Researcher: The target is a bacterial cupin type-1 domain-containing protein.

Target sequence: MSNPLSITFDDDGAIPNSPLPLLVYRNAVSPNPAAIERLFAANHWPPAWRDGVHPFHHFHSTAHEVLGVARGEVSVLFGGPSGEVLTVKAGDVVVVPAGVAHCNQRQSPDLLIVGAYPDNGPDPDLCRGRPEDHDAAKQAVAAVPLPGADPVEGKDGALPRLWR

Starting minibinder: QLSPAERARREAAWQRVKFPVSIFYRERLPEVRRRIRRLRRELRRARRRNRRRRRRLAARAAQAVRQFRWLQREYERVRERFSAFYQRHFGQ

A model of the two together, with the target as the first chain:
């Protein structure tokens, strides 16, 4: 089984990002919101919402996040203003480590994303990357527990291997 | 057909209306889910001995579950309205 795309983003002084890689699984799930929710829940990432990605740079300092694209497509700038734009579409999954910023650049009209968080950690906050908040956010990111299972591939999947 | 600049302006306006609505539901739903989890834990601890407390906890949990389901349905309806508007005005 091939590894997902794996990208790290450096701390830019305002946005902590993470030494853990962002993971992208292409065409890895059924493009159906209920099916994605069942898969994430079975892998101990209970689904929290169905929506899109906010159009401003943001990150969660308290929780890792998985995004499963159920419908449509979106281009997201990950890692802050100097990061990387990735386009993901129905059937794709992105695992966003705590601290890694993301910002919607462009989307299809029918975009629907299932968002979920691991059940072994706190609920997510919402951080905008203010420089005065950086040190506290970086400290919070470092304290987020590693999930025991990959949201797509389960306990023996790529995430436990790549997030060490 | 819209120019790129006009499309960008209209998409930004749509996002300005949609974003506060998305934030409201995405903050409220976990709060209600945490309340349900708390009430169910308390109900398990208040088993057979305390029937009055058990009835109160069960009623509060049931109310919270109804609120959660209502919020989920409202969120889905609102999101679909935003998506339909986007399709009519920006879709191809």
């Amino acid at each position: 089984m091939s590894n997902p795309l794996s990208i790290t983003f450096d701390d830019d002084g305002a946005i902590p990002n993470s030494p853990l890689p962002l993971l992208v699984y292409r065409n890895a799930v059924s493009p159906n919101p209920a099916a994605i929710e069942r898969l994430f829940a079975a892998n101990h990432w209970p689904p929290a919402w169905r929506d899109g990605v906010h159009p401003f740079h943001h990150f969660h300092s308290t929780a890792h996040e998985v995004l499963g694209v159920a419908r449509g497509e979106v281009s997201v700038l990950f890692g802050g203003p100097s990061g990387e734009v990735l386009t993901v579409k129905a059937g794709d999954v992105v695992v966003v480590p705590a601290g890694v910023a993301h910002c919607n650049q462009r989307q299809s009209p029918d975009l629907l994303i299932v968002g979920a968080y691991p059940d072994n950690g706190p609920d997510p906050d919402l951080c905008r990357g203010r420089p005065e908040d950086h040190d506290a956010a970086k400290q919070a990111v470092a304290a987020v527990p590693l999930p025991g299972a990959d949201p797509v591939e389960g306990k023996d999947g790529a995430l436990p291997r790549l997030w060490r | 057909q819209l120019s790129p600049a006009e499309r960008a302006r209209r998409e930004a306006a749509w996002q300005r209306v949609k974003f506060p609505v998305s934030i409201f539901y995405r903050e409220r739903l976990p709060e209600v889910r945490r309340r349900i989890r708390r009430l169910r834990r308390e109900l398990r601890r208040a088993r057979r001995r305390n029937r009055r407390r058990r009835r109160r906890l069960a009623a509060r949990a049931a109310q919270a579950v109804r609120q959660f389901r209502w919020l989920q349905r409202e969120y889905e309806r609102v999101r679909e309205r935003f998506s339909a508007f986007y399709q009519r005005h920006f879709g191809q």

Modeller: All structures and effects discussed here are predictions from a structural model, plausible but not verified by measurement.

Researcher: The first step mutates the starting binder with F19->S and Y75->F. What happens?

Modeller: Predicted binding is reduced, so the starting design remains the template. F19, on the binder's first helix, lies against target H54 and F56. Y75, on its second helix, touches and hydrogen-bonds to target D51. The variant cannot be placed reliably. Serine gives up an aromatic surface and phenylalanine a hydroxyl, and either loss could be responsible.

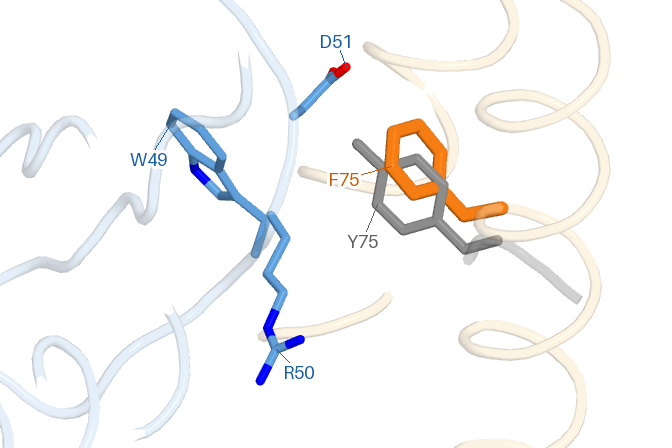
Y75->F beside target W49, R50 and D51, with the old side chain gray, the new one orange and target residues blue. Here and below, any dashes link polar atoms that lie close in one sampled model; the discussion ignores those that don't recur across predictions.

Researcher: What about S22->A with R34->I?

Modeller: That pair is expected to hurt and is dropped. On the first helix, S22 hydrogen-bonds to target D51, and R34 forms a salt bridge with target D123. The variant's position is uncertain, but neither nonpolar replacement can offer an aspartate a hydrogen bond or a countercharge.

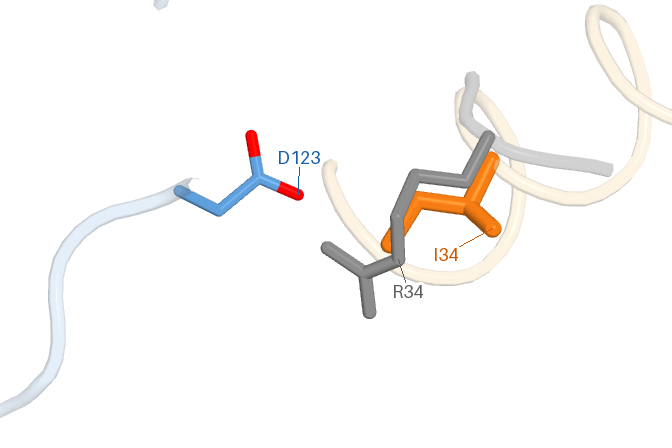
R34->I in an overlay with target D123.

Researcher: How do Y75->E and E80->D fare?

Modeller: They underperform in silico, leaving the template as it is. With no dependable binding arrangement to inspect, the reasons are inferred. Glutamate at 75 would put a negative charge beside target D51. Further along the second helix, the shorter aspartate may struggle to keep E80's salt bridge with target R71.

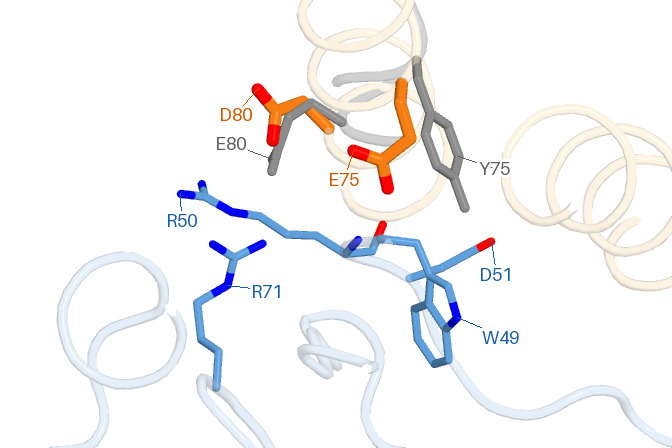
Y75->E and E80->D in an overlay with target W49, R50, D51 and R71.

Researcher: And S22->Y together with Y75->H?

Modeller: The combination is predicted to be harmful and is set aside. Both original residues hydrogen-bond to target D51, and the variant finds no convincing placement. Its new side chains can still donate hydrogen bonds, so geometry may be the issue: tyrosine is much bulkier than serine, and histidine has less reach than tyrosine.

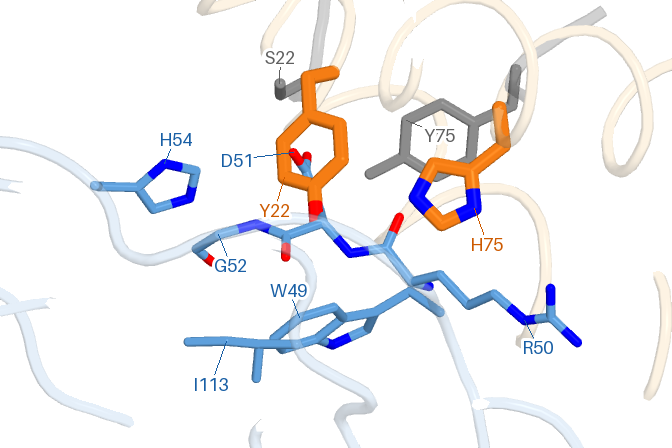
S22->Y and Y75->H in an overlay with target W49, R50, D51, G52, H54 and I113.

Researcher: What comes of W14->Y and Q15->W?

Modeller: Predicted binding is greatly improved, and this becomes the template. Position 14, early in the first helix, has no consistent target contact before or after. Q15 rests against target P55, while W15 reaches both P55 and Q107. A broad indole ring suits a proline surface and plausibly explains the gain, though the mutations are not tested separately.

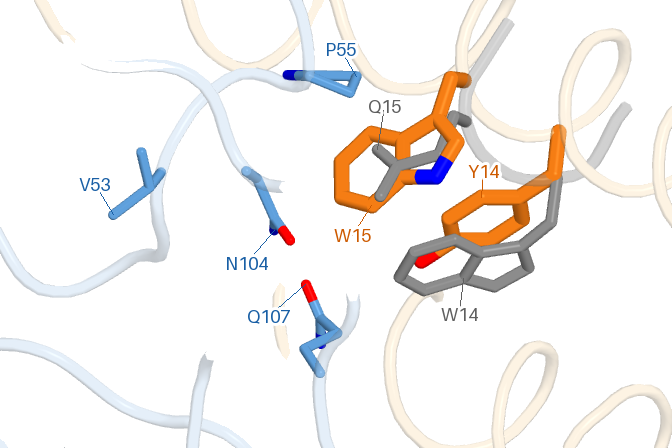
W14->Y and Q15->W near target V53, P55, N104 and Q107.

Researcher: On that template, what do R33->Y and H89->N do?

Modeller: They are predicted to diminish binding sharply and are not kept. R33, on the first helix, hydrogen-bonds to the backbone of target P47, whereas H89, late in the second helix, makes no lasting target contact. Losing the arginine's bond might matter, but the variant has no trustworthy placement, and the contacts cannot show which mutation is at fault.

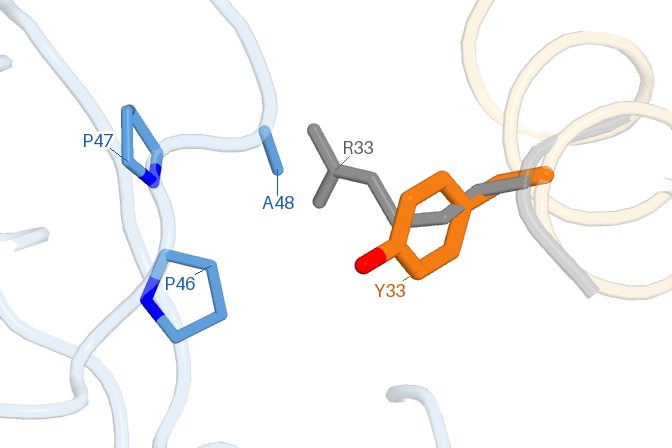
R33->Y in an overlay with target P46, P47 and A48.

Researcher: Suppose the mutations are Y75->L and S83->P.

Modeller: That design underperforms badly in silico, so the template stands. Leucine cannot supply Y75's hydrogen bond to target D51. S83 only grazes target P109 and D110, but it sits within the second helix, which proline could kink. Either might explain why the binder no longer settles into a clear position.

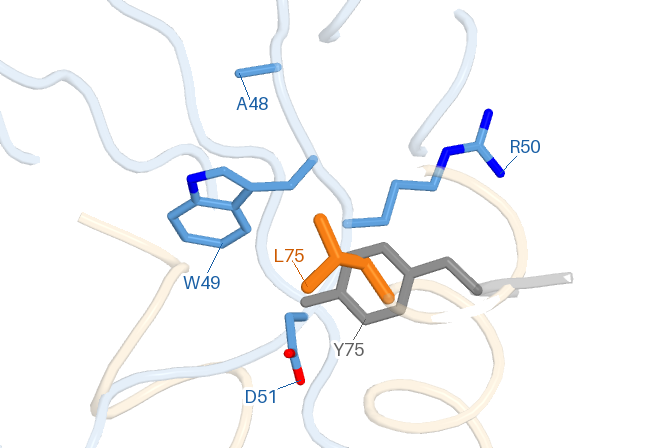
Y75->L in an overlay with target A48, W49, R50 and D51.

Researcher: What is the outcome for S22->N and E76->F?

Modeller: These are expected to hurt a great deal and are discarded. In the template, S22 bonds to target D51, and E76 on the second helix pairs with the charge of target R50. The variant's placement is unreliable. Asparagine may fit poorly where the small serine sits, and phenylalanine replaces a charged partner with a bulky nonpolar ring.

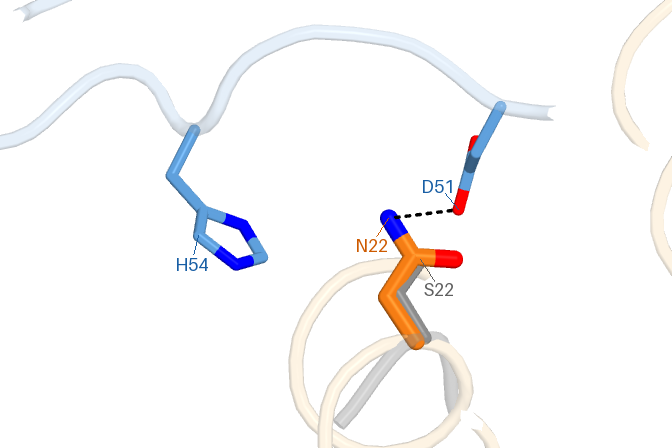
S22->N beside target D51 and H54.

Researcher: How about R26->L and R33->V?

Modeller: Predicted binding is strongly reduced, and neither is retained. R26, on the first helix, lies against target W49 and D51, forms a salt bridge with D51, and hydrogen-bonds to H54 and the G52 backbone. R33 bonds to the target's P47 backbone. No clear arrangement emerges for the variant, perhaps because leucine and valine side chains can make none of those polar interactions.

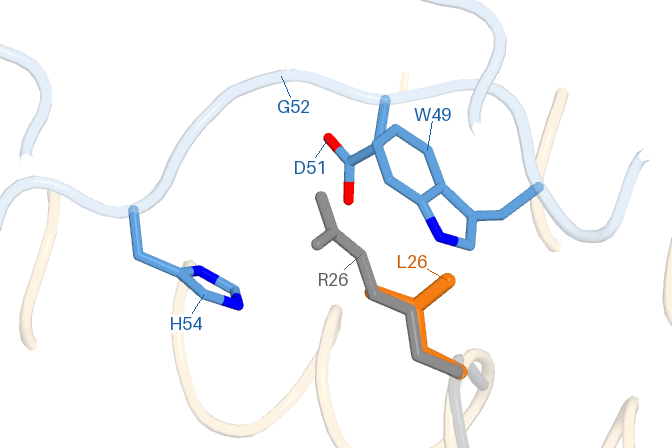
R26->L in an overlay with target W49, D51, G52 and H54.

Researcher: What follows from K18->R and S83->L?

Modeller: The pair outperforms the template in silico and replaces it. On the first helix, K18's salt bridge with target D51 gives way to a glancing contact from R18. L83, however, nestles against target P109 and D110, which serine only brushed, so added nonpolar contact may drive the gain. The binder also shifts: W15 moves from target P55 to P109, F19 leaves target H54 and F56, and E80 regains its salt bridge with target R71.

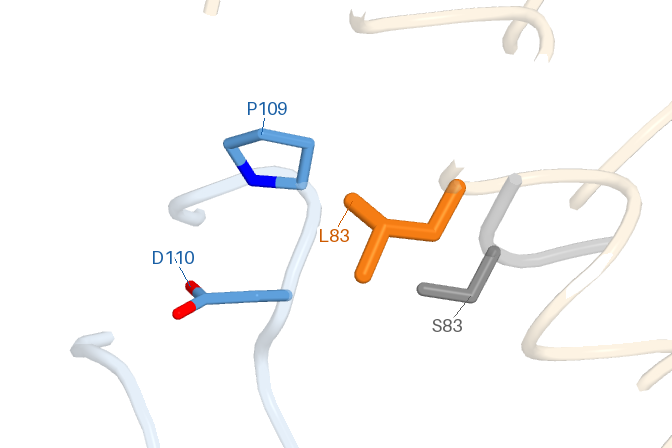
S83->L beside target P109 and D110.

Researcher: From there, what do F19->V and E76->N bring?

Modeller: They are predicted to boost binding and are carried forward. F19 now touches target P55 and Q107, while the smaller V19 meets P55 and F56. E76 has no stable contact in this template, and N76 merely skims target R50. The benefit may come from the binder reseating itself. W15 returns from target P109 to P55, R18 forms a salt bridge with target D51, and I23 reaches target L126, although R26 loses close contact with target H54, and L83 with P109.

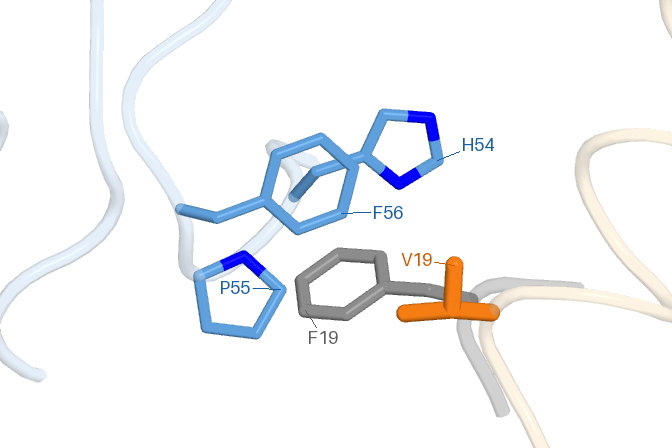
F19->V in an overlay with target H54, P55 and F56.

Researcher: What about N76->Q with Q87->T?

Modeller: Predicted binding is reduced, so the template keeps N76 and Q87. The longer Q76 reaches target R50 and hydrogen-bonds to its backbone, but binder R79 loses its own bond to that backbone, and E80 loses its bridge to target R71. On the same helix, T87 gives up Q87's contact with target P109. These losses seem to outweigh the gains, which include R34 touching target D123 and Y75 touching target W49.

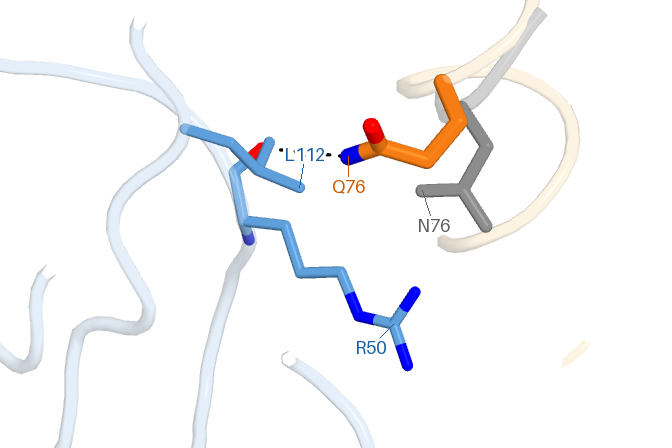
N76->Q near target R50 and L112.

Researcher: How do P30->M and R33->Y turn out?

Modeller: They are predicted to be helpful and enter the template. P30, on the first helix, hardly reaches target D123, whereas M30 lies against target Y117 and P124. Y33 trades arginine's bond to the target's P47 backbone for one to the P46 backbone, and spreads over P46, P47, A48, Y117 and P124. This largely nonpolar patch appears to suit both side chains, and removing proline may also steady the helix. As the binder shifts, R26 regains target H54 and W15 moves back to target P109, while R18 loses its salt bridge. R33->Y fares poorly alongside H89->N on an earlier template, so its effect may depend on context, or that partner may be the problem.

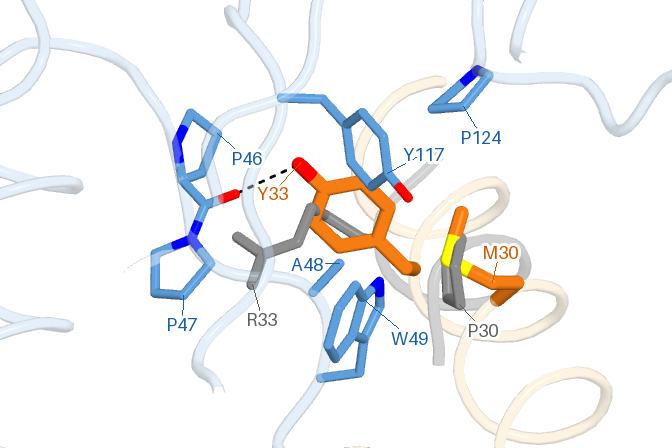
P30->M and R33->Y in an overlay with target P46, P47, A48, W49, Y117 and P124.

Researcher: What happens with R26->Q and R34->G?

Modeller: The prediction is that they are very harmful, and the template holds. Q26 hydrogen-bonds to target D51 and H54, but lacks arginine's salt bridge, its bond to the G52 backbone and its contact with W49. G34 loses the bond to the target's P124 backbone and scarcely meets D123, which binder R37 also stops resting against. Removing positive charge near both aspartates probably costs binding, and glycine may loosen the helix.

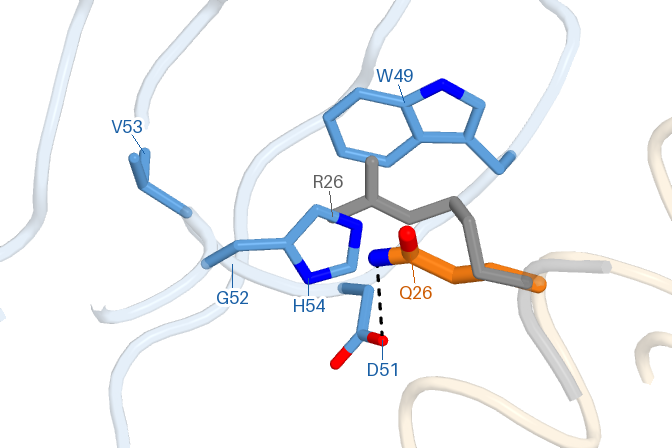
R26->Q beside target W49, D51, G52, V53 and H54.

Researcher: And R26->M with R44->Y?

Modeller: This variant underperforms in silico and is not adopted. M26 keeps contact with target W49, D51 and H54, but loses the salt bridge and the G52 backbone bond, suggesting that arginine's shape alone is not enough. Further along the first helix, R44 only brushes target D119, and Y44 makes no regular contact. Y33 also slips off target P46, and R37 loses its bond to the target's P122 backbone.

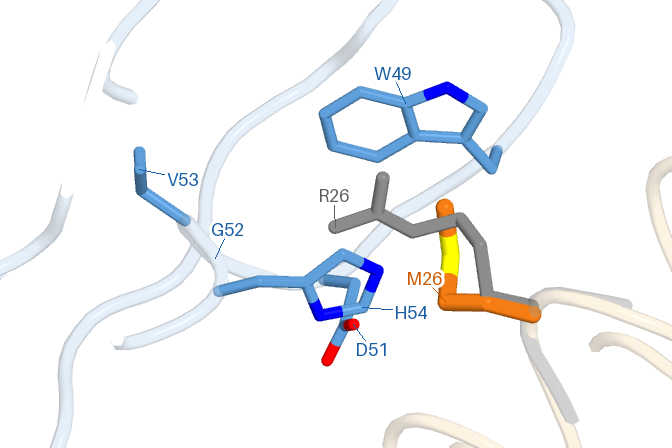
R26->M beside target W49, D51, G52, V53 and H54.

Researcher: Which design is best overall?

Modeller: The one carrying W14->Y, Q15->W, K18->R, F19->V, P30->M, R33->Y, E76->N and S83->L. It far outperforms the starting design in silico, and its interface is predicted with confidence.

Final sequence: QLSPAERARREAAYWRVRVPVSIFYRERLMEVYRRIRRLRRELRRARRRNRRRRRRLAARAAQAVRQFRWLQREYNRVRERFLAFYQRHFGQ

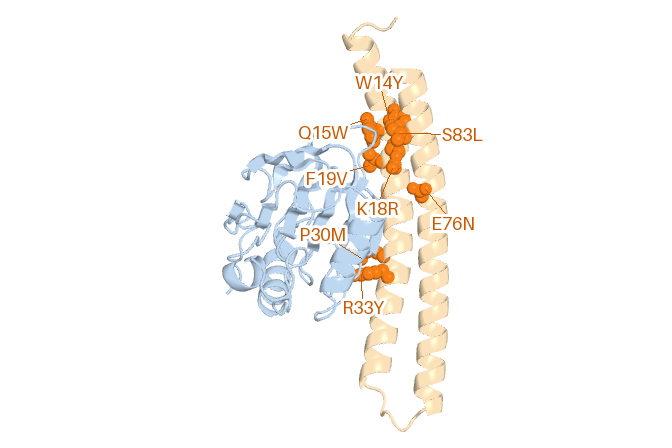
The whole final complex, with the target pale blue, the binder pale orange and side chains that differ from the start as orange spheres.

Researcher: What does this target want from a binder?

Modeller: The predictions favor polar partners for its aspartates and nonpolar cover for its proline-rich loops. Target D51 is best met by a small hydroxyl at binder position 22, arginine at 26 and tyrosine at 75. Around target D123, binder R34, R37 and R41 supply positive charge, with R34 and R37 also bonding to nearby backbone. Binder R79 holds the target's R50 backbone, and E80 pairs with target R71.

For the nonpolar contacts, the favored binder residues are W15 against target Q107 and P109, V19 against P55, M30 and Y33 over the patch spanning P46 to A48, Y117 and P124, and L83 with Y86 against P109.

The predictions argue against replacing S22, R26, R34 or Y75, putting acidic side chains near target D51, introducing proline or glycine within the helices, or gaining a contact at a neighbor's expense. Because the mutations come in pairs, each single-position preference remains an inference.